# Fitting a minibinder to the exposed strands of CheW

The site on the halobacterial chemotaxis protein CheW posed a mixed chemical problem. Its strands presented aliphatic side chains alongside exposed backbone groups, with acidic and basic residues close by. A binder covering such a surface has to bury the hydrocarbon while compensating the polar groups for the water they lose.

The target sequence: MSQATPTDTVEATGQVLEFELGPETYCVDIDYVTEIVDVGELTGLPNAPDYVRGVMDLRGRTTAIVDPKSIFDIDGTDADGQRIIVFDPEIIGDRKAAGWLVDEVRQVVKLDSDTIEAAPDGGREAVRGVINHEDDDRGFVIWVDPQAVHR

The starting 92-residue minibinder: SRRERKLAAADELIRAIKRKSAGKPELFRIFKKLYLGFLIATMNGDDEFEFTPLVDDDTEEEREFFEDLMDELGIEYEFDGKTYRIDLRKRQ

Folding the sequences together gives this model.
Amino acid sequence: MSQATPTDTVEATGQVLEFELGPETYCVDIDYVTEIVDVGELTGLPNAPDYVRGVMDLRGRTTAIVDPKSIFDIDGTDADGQRIIVFDPEIIGDRKAAGWLVDEVRQVVKLDSDTIEAAPDGGREAVRGVINHEDDDRGFVIWVDPQAVHR
Amino acid sequence: SRRERKLAAADELIRAIKRKSAGKPELFRIFKKLYLGFLIATMNGDDEFEFTPLVDDDTEEEREFFEDLMDELGIEYEFDGKTYRIDLRKRQ
């Protein structure tokens, strides 16, 4: 099925969920998210890629738990993730439940188009853009597309 | 604990949203965001959070859905004309 083109999902809501990975702040479209849970017991998967930390049962659904620090090359952080952002399986990857292990979940914010800058280099397909909150001393927020990560 | 009770309240909230929005997927989509806001605030230990449920337009149906939902769950809120402030400090 041809999804709505990936660029179309930005326009509709304009709201994102901000979260932390080490010292950096990231965000995803809120429409991709179904819930947020604490990290529970993970069952390892011996044949999975290195960025898959394991699986977790969420309300009777086996959910793959992905470590985005490995995907986005966030090395050198000692903090273990504390939260899982659970994505809508109808939107993210082949109807398989997936979640991201993140350090903290910050808030839902409305994107201001004036703060959005193009992704640097264009080498990372998953990065949709960078949000520069001029009055925010936290620096930039990296806007990512979980669909691109989970393809 | 207080966090566990609030997480249980978040479960009640999403179940009520699913029940009340049956057959109305647009209402579910809108109010799923309320649930996520409630959940995030609970996990962060906040006593309140702000919710702007209605994109650029406010509809009577959305307002009635919100008020009925808050009433059913006994959740207190304030509205300033564009943003709801949801109180996570239990009133009862």

All structures and binding outcomes here were computed, and none was measured. In the starting complex, the binder's helix 2 lay across the target's strands, while helix 1 reached charged residues beside them. Each variant was built on the best design so far, the current lead, and compared with it. Every change was in the binder.

## The face of helix 2

The first variant combined arginine 29 to lysine, leucine 36 to alanine and leucine 39 to arginine. Arg29 had only grazed target Asp31, whereas Leu36 had rested against target Ile30, Val33 and Glu35, and Leu39 against target Ile36. The predicted verdict was greatly reduced binding, with no reliable placement on the target. Shrinking one leucine and putting a charge in place of the other probably spoiled the hydrophobic face, though no change was tested alone.

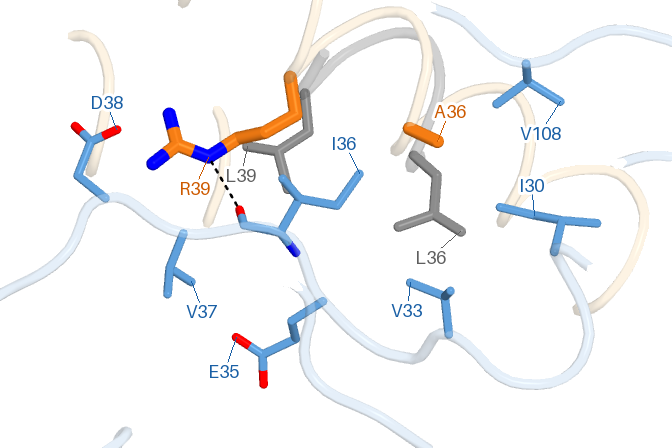
Leucine 36 to alanine and leucine 39 to arginine near target Ile30, Val33, Glu35 and Ile36, with old side chains gray, new ones orange and target residues blue. In every panel, a dashed line is a polar contact in that particular model; the discussion ignores those that don't recur across predictions.

## Helix 1 and the flanking loops

Next, lysine 6 to leucine was paired with aspartate 11 to glutamate. Lys6 had made no lasting contact, and Asp11 had formed a salt bridge with target Arg59. The pair rendered the binder more potent in the prediction and became the current lead. Binder Glu11 kept the bridge, while Leu6 stayed clear of the target. Glutamate's extra methylene may have eased the bridge's geometry, or both residues may have steadied the helix.

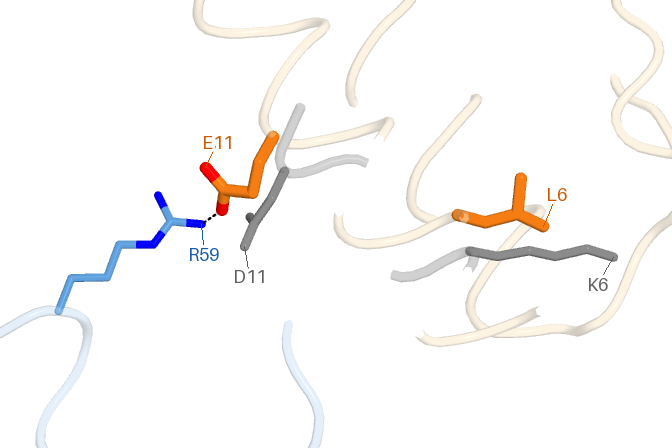
Aspartate 11 to glutamate and lysine 6 to leucine, shown with target Arg59.

Glutamate 11 to asparagine came with glutamate 50 to aspartate in strand 1 and threonine 52 to serine in a loop. Binder Glu11 had paired with target Arg59, Glu50 had lacked a steady partner, and Thr52 had brushed target Gln15. The set appeared detrimental to modelled binding. Asn11 offered target Arg59 only a neutral hydrogen bond, and binder Leu39 lost its contact with target Ile36. The missing charge seemed the likeliest cause, but it was not isolated.

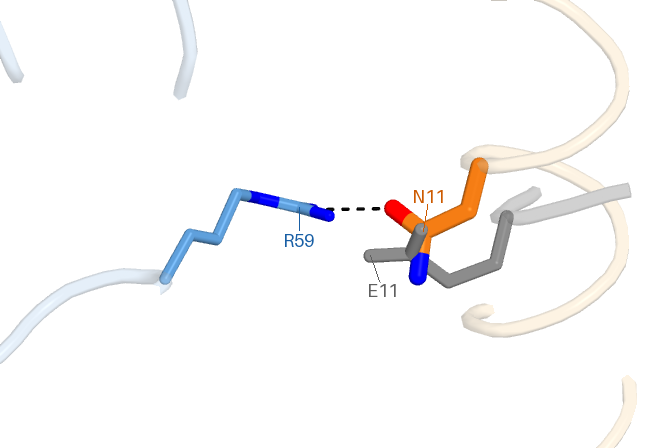
Glutamate 11 to asparagine beside target Arg59.

Aspartate 46 to arginine reversed the charge of a loop residue that had no persistent target contact. Grafting it onto the current lead left the predicted grip about the same, and it was not kept. Arg46 made a hydrogen bond to the backbone of target Arg106, perhaps worth little more than the bonds to water that it replaced.

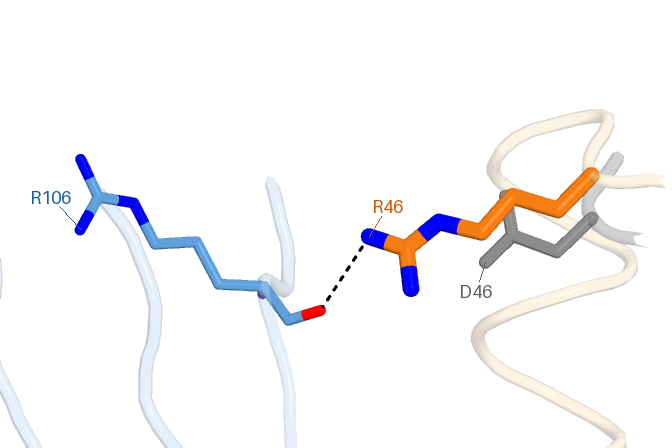
Aspartate 46 to arginine beside target Arg106.

## Helix 2, from its polar end to its center

Arginine 29 to asparagine and lysine 32 to phenylalanine were tried together. In the current lead, Arg29 had formed a salt bridge with target Asp31, and Lys32 had donated hydrogen bonds to the backbone of target Asp31 and Val33. The computed effect was strongly unfavorable for binding, and no convincing complex emerged. Asparagine cannot make a salt bridge and a phenyl ring has no donor, so this end of the helix plausibly lost its polar attachments.

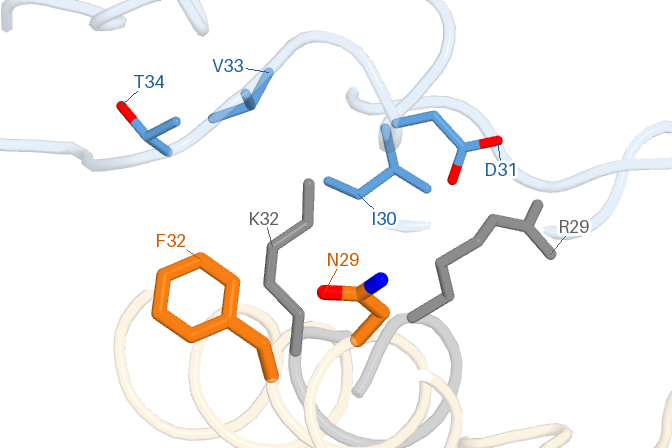
Lysine 32 to phenylalanine and arginine 29 to asparagine near target Ile30, Asp31, Val33 and Thr34.

Isoleucine 40 to tryptophan changed a residue that had nestled against target Ile36 and Val105. Predicted affinity was far lower than the current lead's, and the binder could not be placed with confidence. This single change pinned the loss on position 40, where an indole was presumably too bulky to let the helix settle.

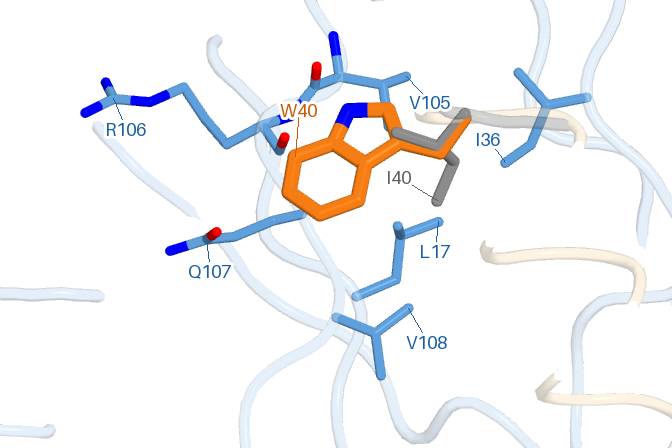
Isoleucine 40 to tryptophan, laid onto the earlier design's pose, among target Leu17, Ile36, Val105 and Gln107.

Another variant joined tyrosine 35 to tryptophan with isoleucine 40 to valine. Tyr35 had lightly touched target Thr34, Glu35 and Arg59, while Ile40 had sat on target Ile36 and Val105. The verdict was sharply reduced binding in the prediction, again without a dependable pose. Added bulk at 35 or lost packing at 40 could have been responsible, and this variant could not distinguish them.

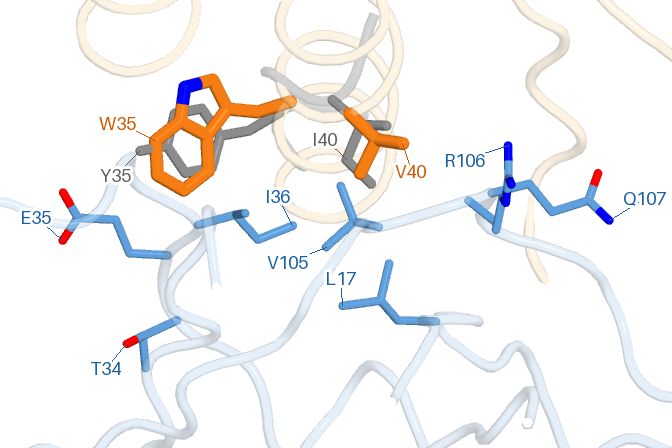
Isoleucine 40 to valine and tyrosine 35 to tryptophan near target Thr34, Glu35, Ile36 and Val105.

Lysine 32 to arginine replaced the donor to the backbone of target Asp31 and Val33. It made the binder more potent by computation and gave a new current lead. Arg32 kept the bond to target Val33, lay against target Thr34 and reached target Asp88 for a salt bridge. Its longer reach and broad guanidinium group probably let it serve backbone and carboxylate at once.

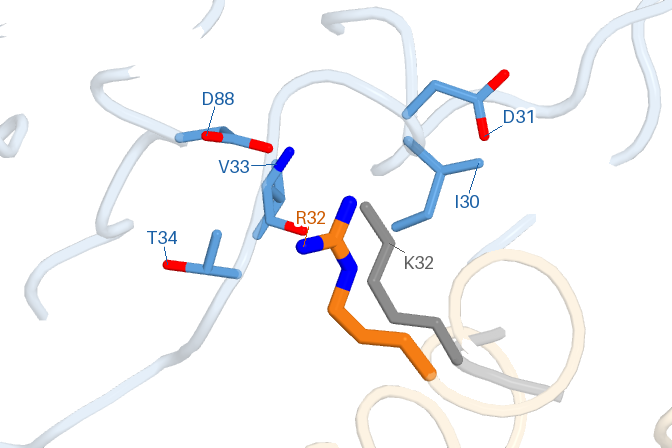
Lysine 32 to arginine with target Asp31, Val33, Thr34 and Asp88.

Arginine 3 to asparagine, arginine 29 to aspartate and methionine 43 to isoleucine followed as a set. Arg3, on helix 1, had paired with target Asp38, Arg29 had skimmed target Asp31, and Met43 had covered target Ile36 and Val37. The set appeared severely detrimental to predicted binding and yielded no trustworthy pose. A lost salt bridge, an acid near target Asp31 and a β-branched residue at 43 could each have contributed.

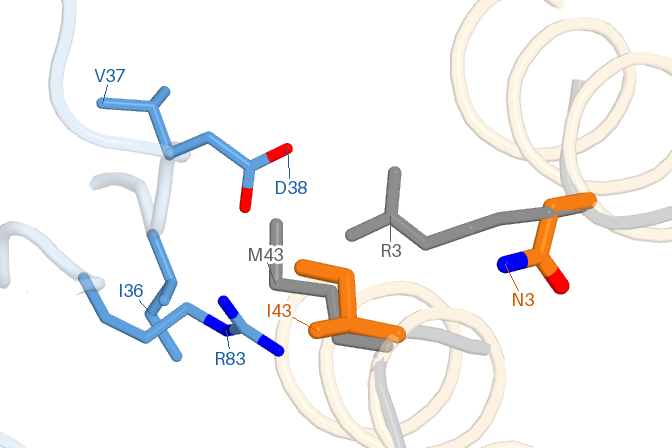
Methionine 43 to isoleucine and arginine 3 to asparagine, laid onto the earlier design's pose, near target Ile36, Val37, Asp38 and Arg83.

## The side toward target Gln15 and Val108

Lysine 33 to glycine removed a helix 2 side chain that had leaned on target Ile30 and formed a salt bridge with target Asp31. Introducing it improved the modelled grip, and this variant became the current lead. Gly33 only grazed target Gln15, Ile30 and Val108, but its neighbors rearranged. The backbone of binder Ile30 gained a hydrogen bond to target Gln15, Arg32 gained one to the backbone of target Ile30, and Ile40 reached target Gln107. Meanwhile Arg32 let go of target Thr34 and Asp88, and Leu36 of target Glu35. Removing the side chain may have let the helix seat more closely, outweighing the lost salt bridges.

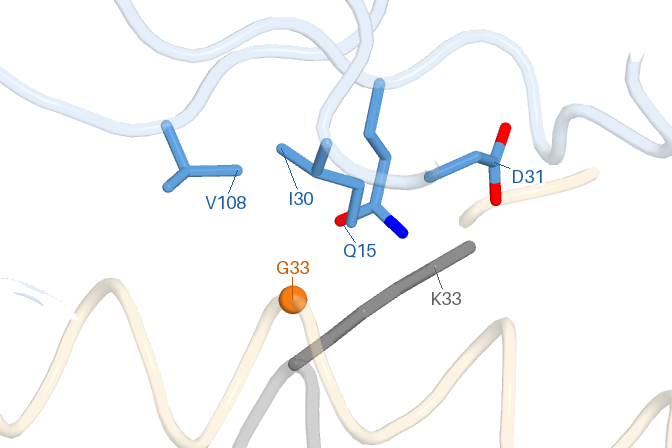
Lysine 33 to glycine near target Gln15, Ile30, Asp31 and Val108.

The next variant carried arginine 3 to glutamate, glycine 37 to tyrosine and glutamate 50 to glutamine. Arg3 had bridged to target Asp38, while Gly37, on helix 2, and Glu50 had made glancing contact with target Val108. The effect on predicted binding was very unfavorable. Tyr37 packed against target Val108 and bonded to its backbone, but Glu3 faced the like charge of target Asp38, and Gln50 had no steady partner. The binder's hydrogen bonds from Ile30 to target Gln15 and from Asn44 to target Arg83 disappeared, and Arg32 switched from the backbone of target Ile30 to that of Asp31. Repulsion, a tyrosine wedging the helix outward, or both could explain the loss.

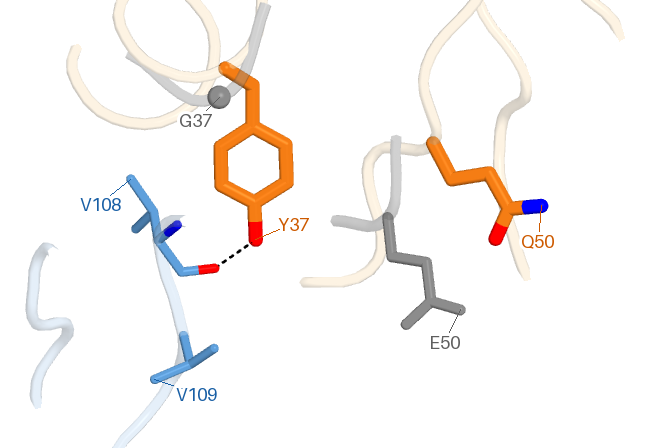
Glycine 37 to tyrosine and glutamate 50 to glutamine beside target Val108 and Val109.

## The hydrophobic center and its rim

Glutamate 11 to phenylalanine, arginine 29 to valine and isoleucine 40 to arginine were then combined. Binder Glu11 had paired with target Arg59, Arg29 had rested on the target's own Glu11, and Ile40 had contacted target Leu17, Ile36, Val105 and Gln107. Expected affinity fell far below the current lead's, with no credible bound arrangement. Burying a charge at 40 while removing the salt bridge at 11 was a plausible cause.

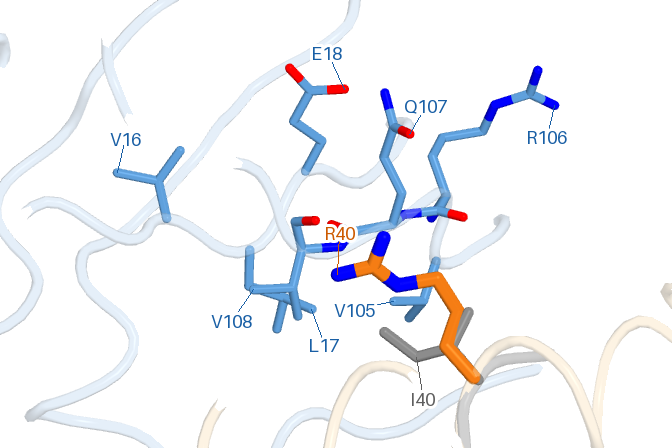
Isoleucine 40 to arginine, laid onto the earlier design's pose, near target Leu17, Val105 and Gln107.

Arginine 29 to methionine and asparagine 44 to aspartate altered opposite ends of helix 2. Arg29 had lain against target Glu11, and Asn44 had hydrogen-bonded to target Arg83 and the backbone of target Val105. The computed verdict was reduced binding. Met29 settled on target Asp31, and Asp44 made a salt bridge with target Arg83 but gave up the backbone bond. Binder Leu36 gained target Ile36, while Ile40 lost target Leu17. Aspartate lacks the amide donor, which may have mattered, although the change at 29 could also account for the result.

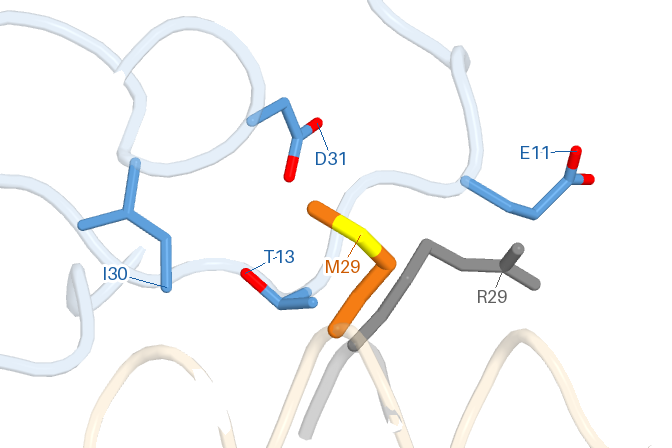
Arginine 29 to methionine near target Glu11, Thr13, Ile30 and Asp31.

Arginine 32 to histidine came with isoleucine 40 to valine and aspartate 87 to leucine. Arg32 had bonded to the backbone of target Ile30 and Val33, Ile40 had touched target Leu17, Ile36, Val105 and Gln107, and Asp87, in strand 3, had made no stable contact. Together the changes raised the binder's predicted potency, and all were carried into the current lead.

His32 kept the bond to target Val33 and lay against target Thr34, Val40 retained only target Val105, and Leu87 stayed off the interface. In the binder's loop, Thr52 took over from Leu54 in hydrogen bonding to target Lys110, and Pro53 met target Gln15. Binder Asn44 lost its bond to target Arg83. These contacts did not single out a cause. Valine was evidently tolerable at 40 here, which cast suspicion on Trp35 in the earlier pairing, although the background differed.

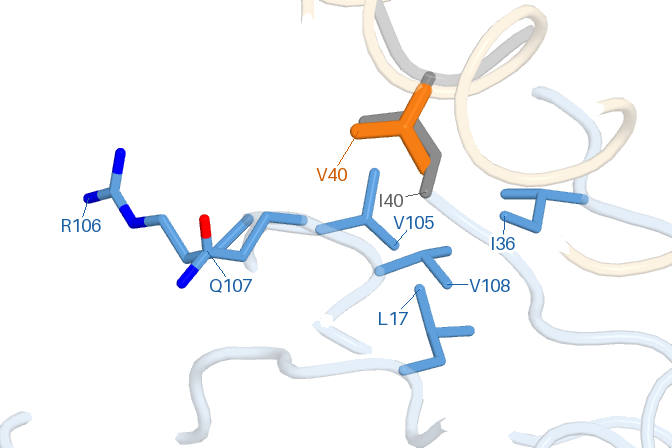
Isoleucine 40 to valine among target Leu17, Ile36, Val105 and Gln107.

## The ends of helix 2

Methionine 43 to tyrosine changed a residue that had covered target Ile36, Val37 and Arg83, with its backbone hydrogen-bonded to that arginine. The change appeared inconsequential for predicted binding and was not kept. Tyr43 preserved those contacts, touched target Asp38 and bonded to the backbone of target Ile36. The position seemed to have room for a ring without needing one.

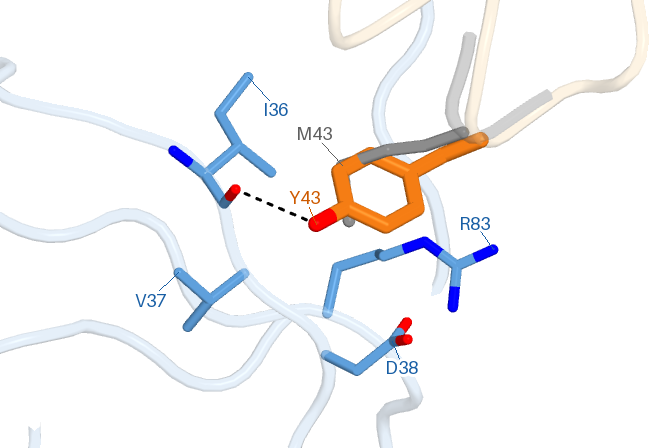
Methionine 43 to tyrosine against target Ile36, Val37, Asp38 and Arg83.

Arginine 29 to leucine replaced a side chain that had only brushed target Glu11, Ala12, Thr13, Gln15, Ile30 and Asp31. Placing it in the current lead loosened the modelled grip. Leu29 rested on target Asp31, as methionine had. Arginine may have supplied a diffuse attraction to the nearby acids that neither hydrophobic residue could match.

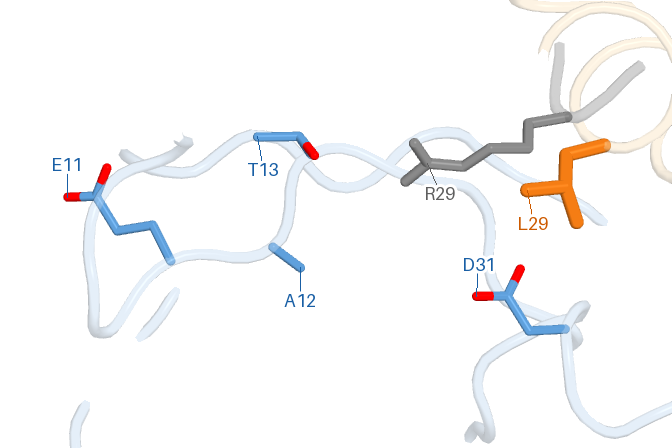
Arginine 29 to leucine near target Glu11, Ala12, Thr13 and Asp31.

Methionine 43 to tryptophan revisited the residue lying over target Ile36, Val37 and Arg83. The computed effect on binding was neutral, so methionine stayed. Trp43 made the same contacts as tyrosine had, while binder Arg3 lost its salt bridge with target Asp38. Those shifts may have cancelled, though neither ring gave any sign that extra bulk helped here.

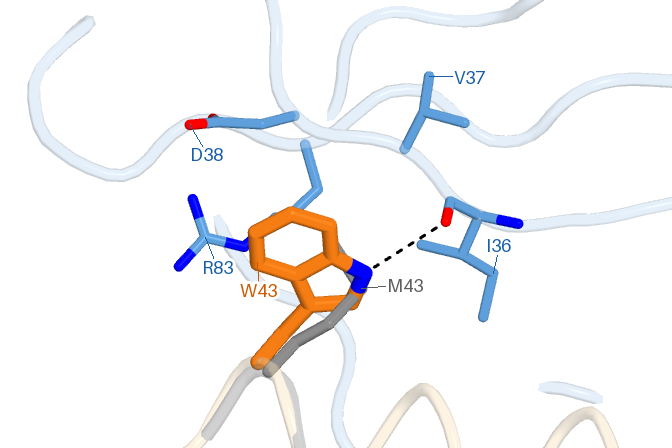
Methionine 43 to tryptophan against target Ile36, Val37, Asp38 and Arg83.

## The whole interface

The best design was the variant that introduced His32, Val40 and Leu87, carrying Leu6, Glu11 and Gly33 from earlier leads. Its predicted binding ranked far above that of the start, and its interface was modelled with confidence.

Its sequence: SRRERLLAAAEELIRAIKRKSAGKPELFRIFHGLYLGFLVATMNGDDEFEFTPLVDDDTEEEREFFEDLMDELGIEYEFDGKTYRILLRKRQ

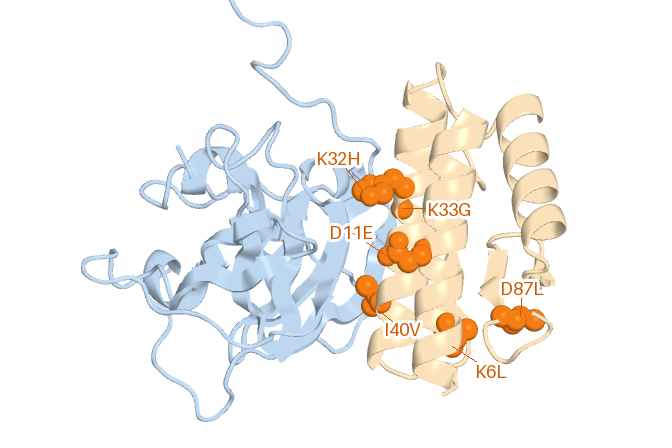
The whole final complex, with the target pale blue, the binder pale orange and side chains that differ from the start as orange spheres.

The predictions favored a helix with a modestly sized hydrophobic face: Leu36 against target Ile30, Val33 and Ile36, Leu39 against target Glu35, and valine or isoleucine at 40 against target Val105. Position 43 accepted methionine or an aromatic ring about equally, and glycine was preferred over lysine at 33. On either side, the favored designs hydrogen-bonded to the target's backbone, using histidine or arginine at 32 for target Val33 and asparagine at 44 for target Val105.

Around that face, they favored complementary charges: Arg3 for target Asp38, an acid at 11 for target Arg59, and Arg29 near target Glu11 and Asp31. The binder's loop added Pro53 against target Gln15, and Thr52 and Asp57 against target Lys110. The predictions argued most directly against tryptophan at 40 and leucine at 29. Less certainly, because the changes came in groups, they also disfavored charge at 39 or 40, a truncated Leu36, added bulk at 35 or 37, an acid at 3, and loss of the donor at 32 or 44.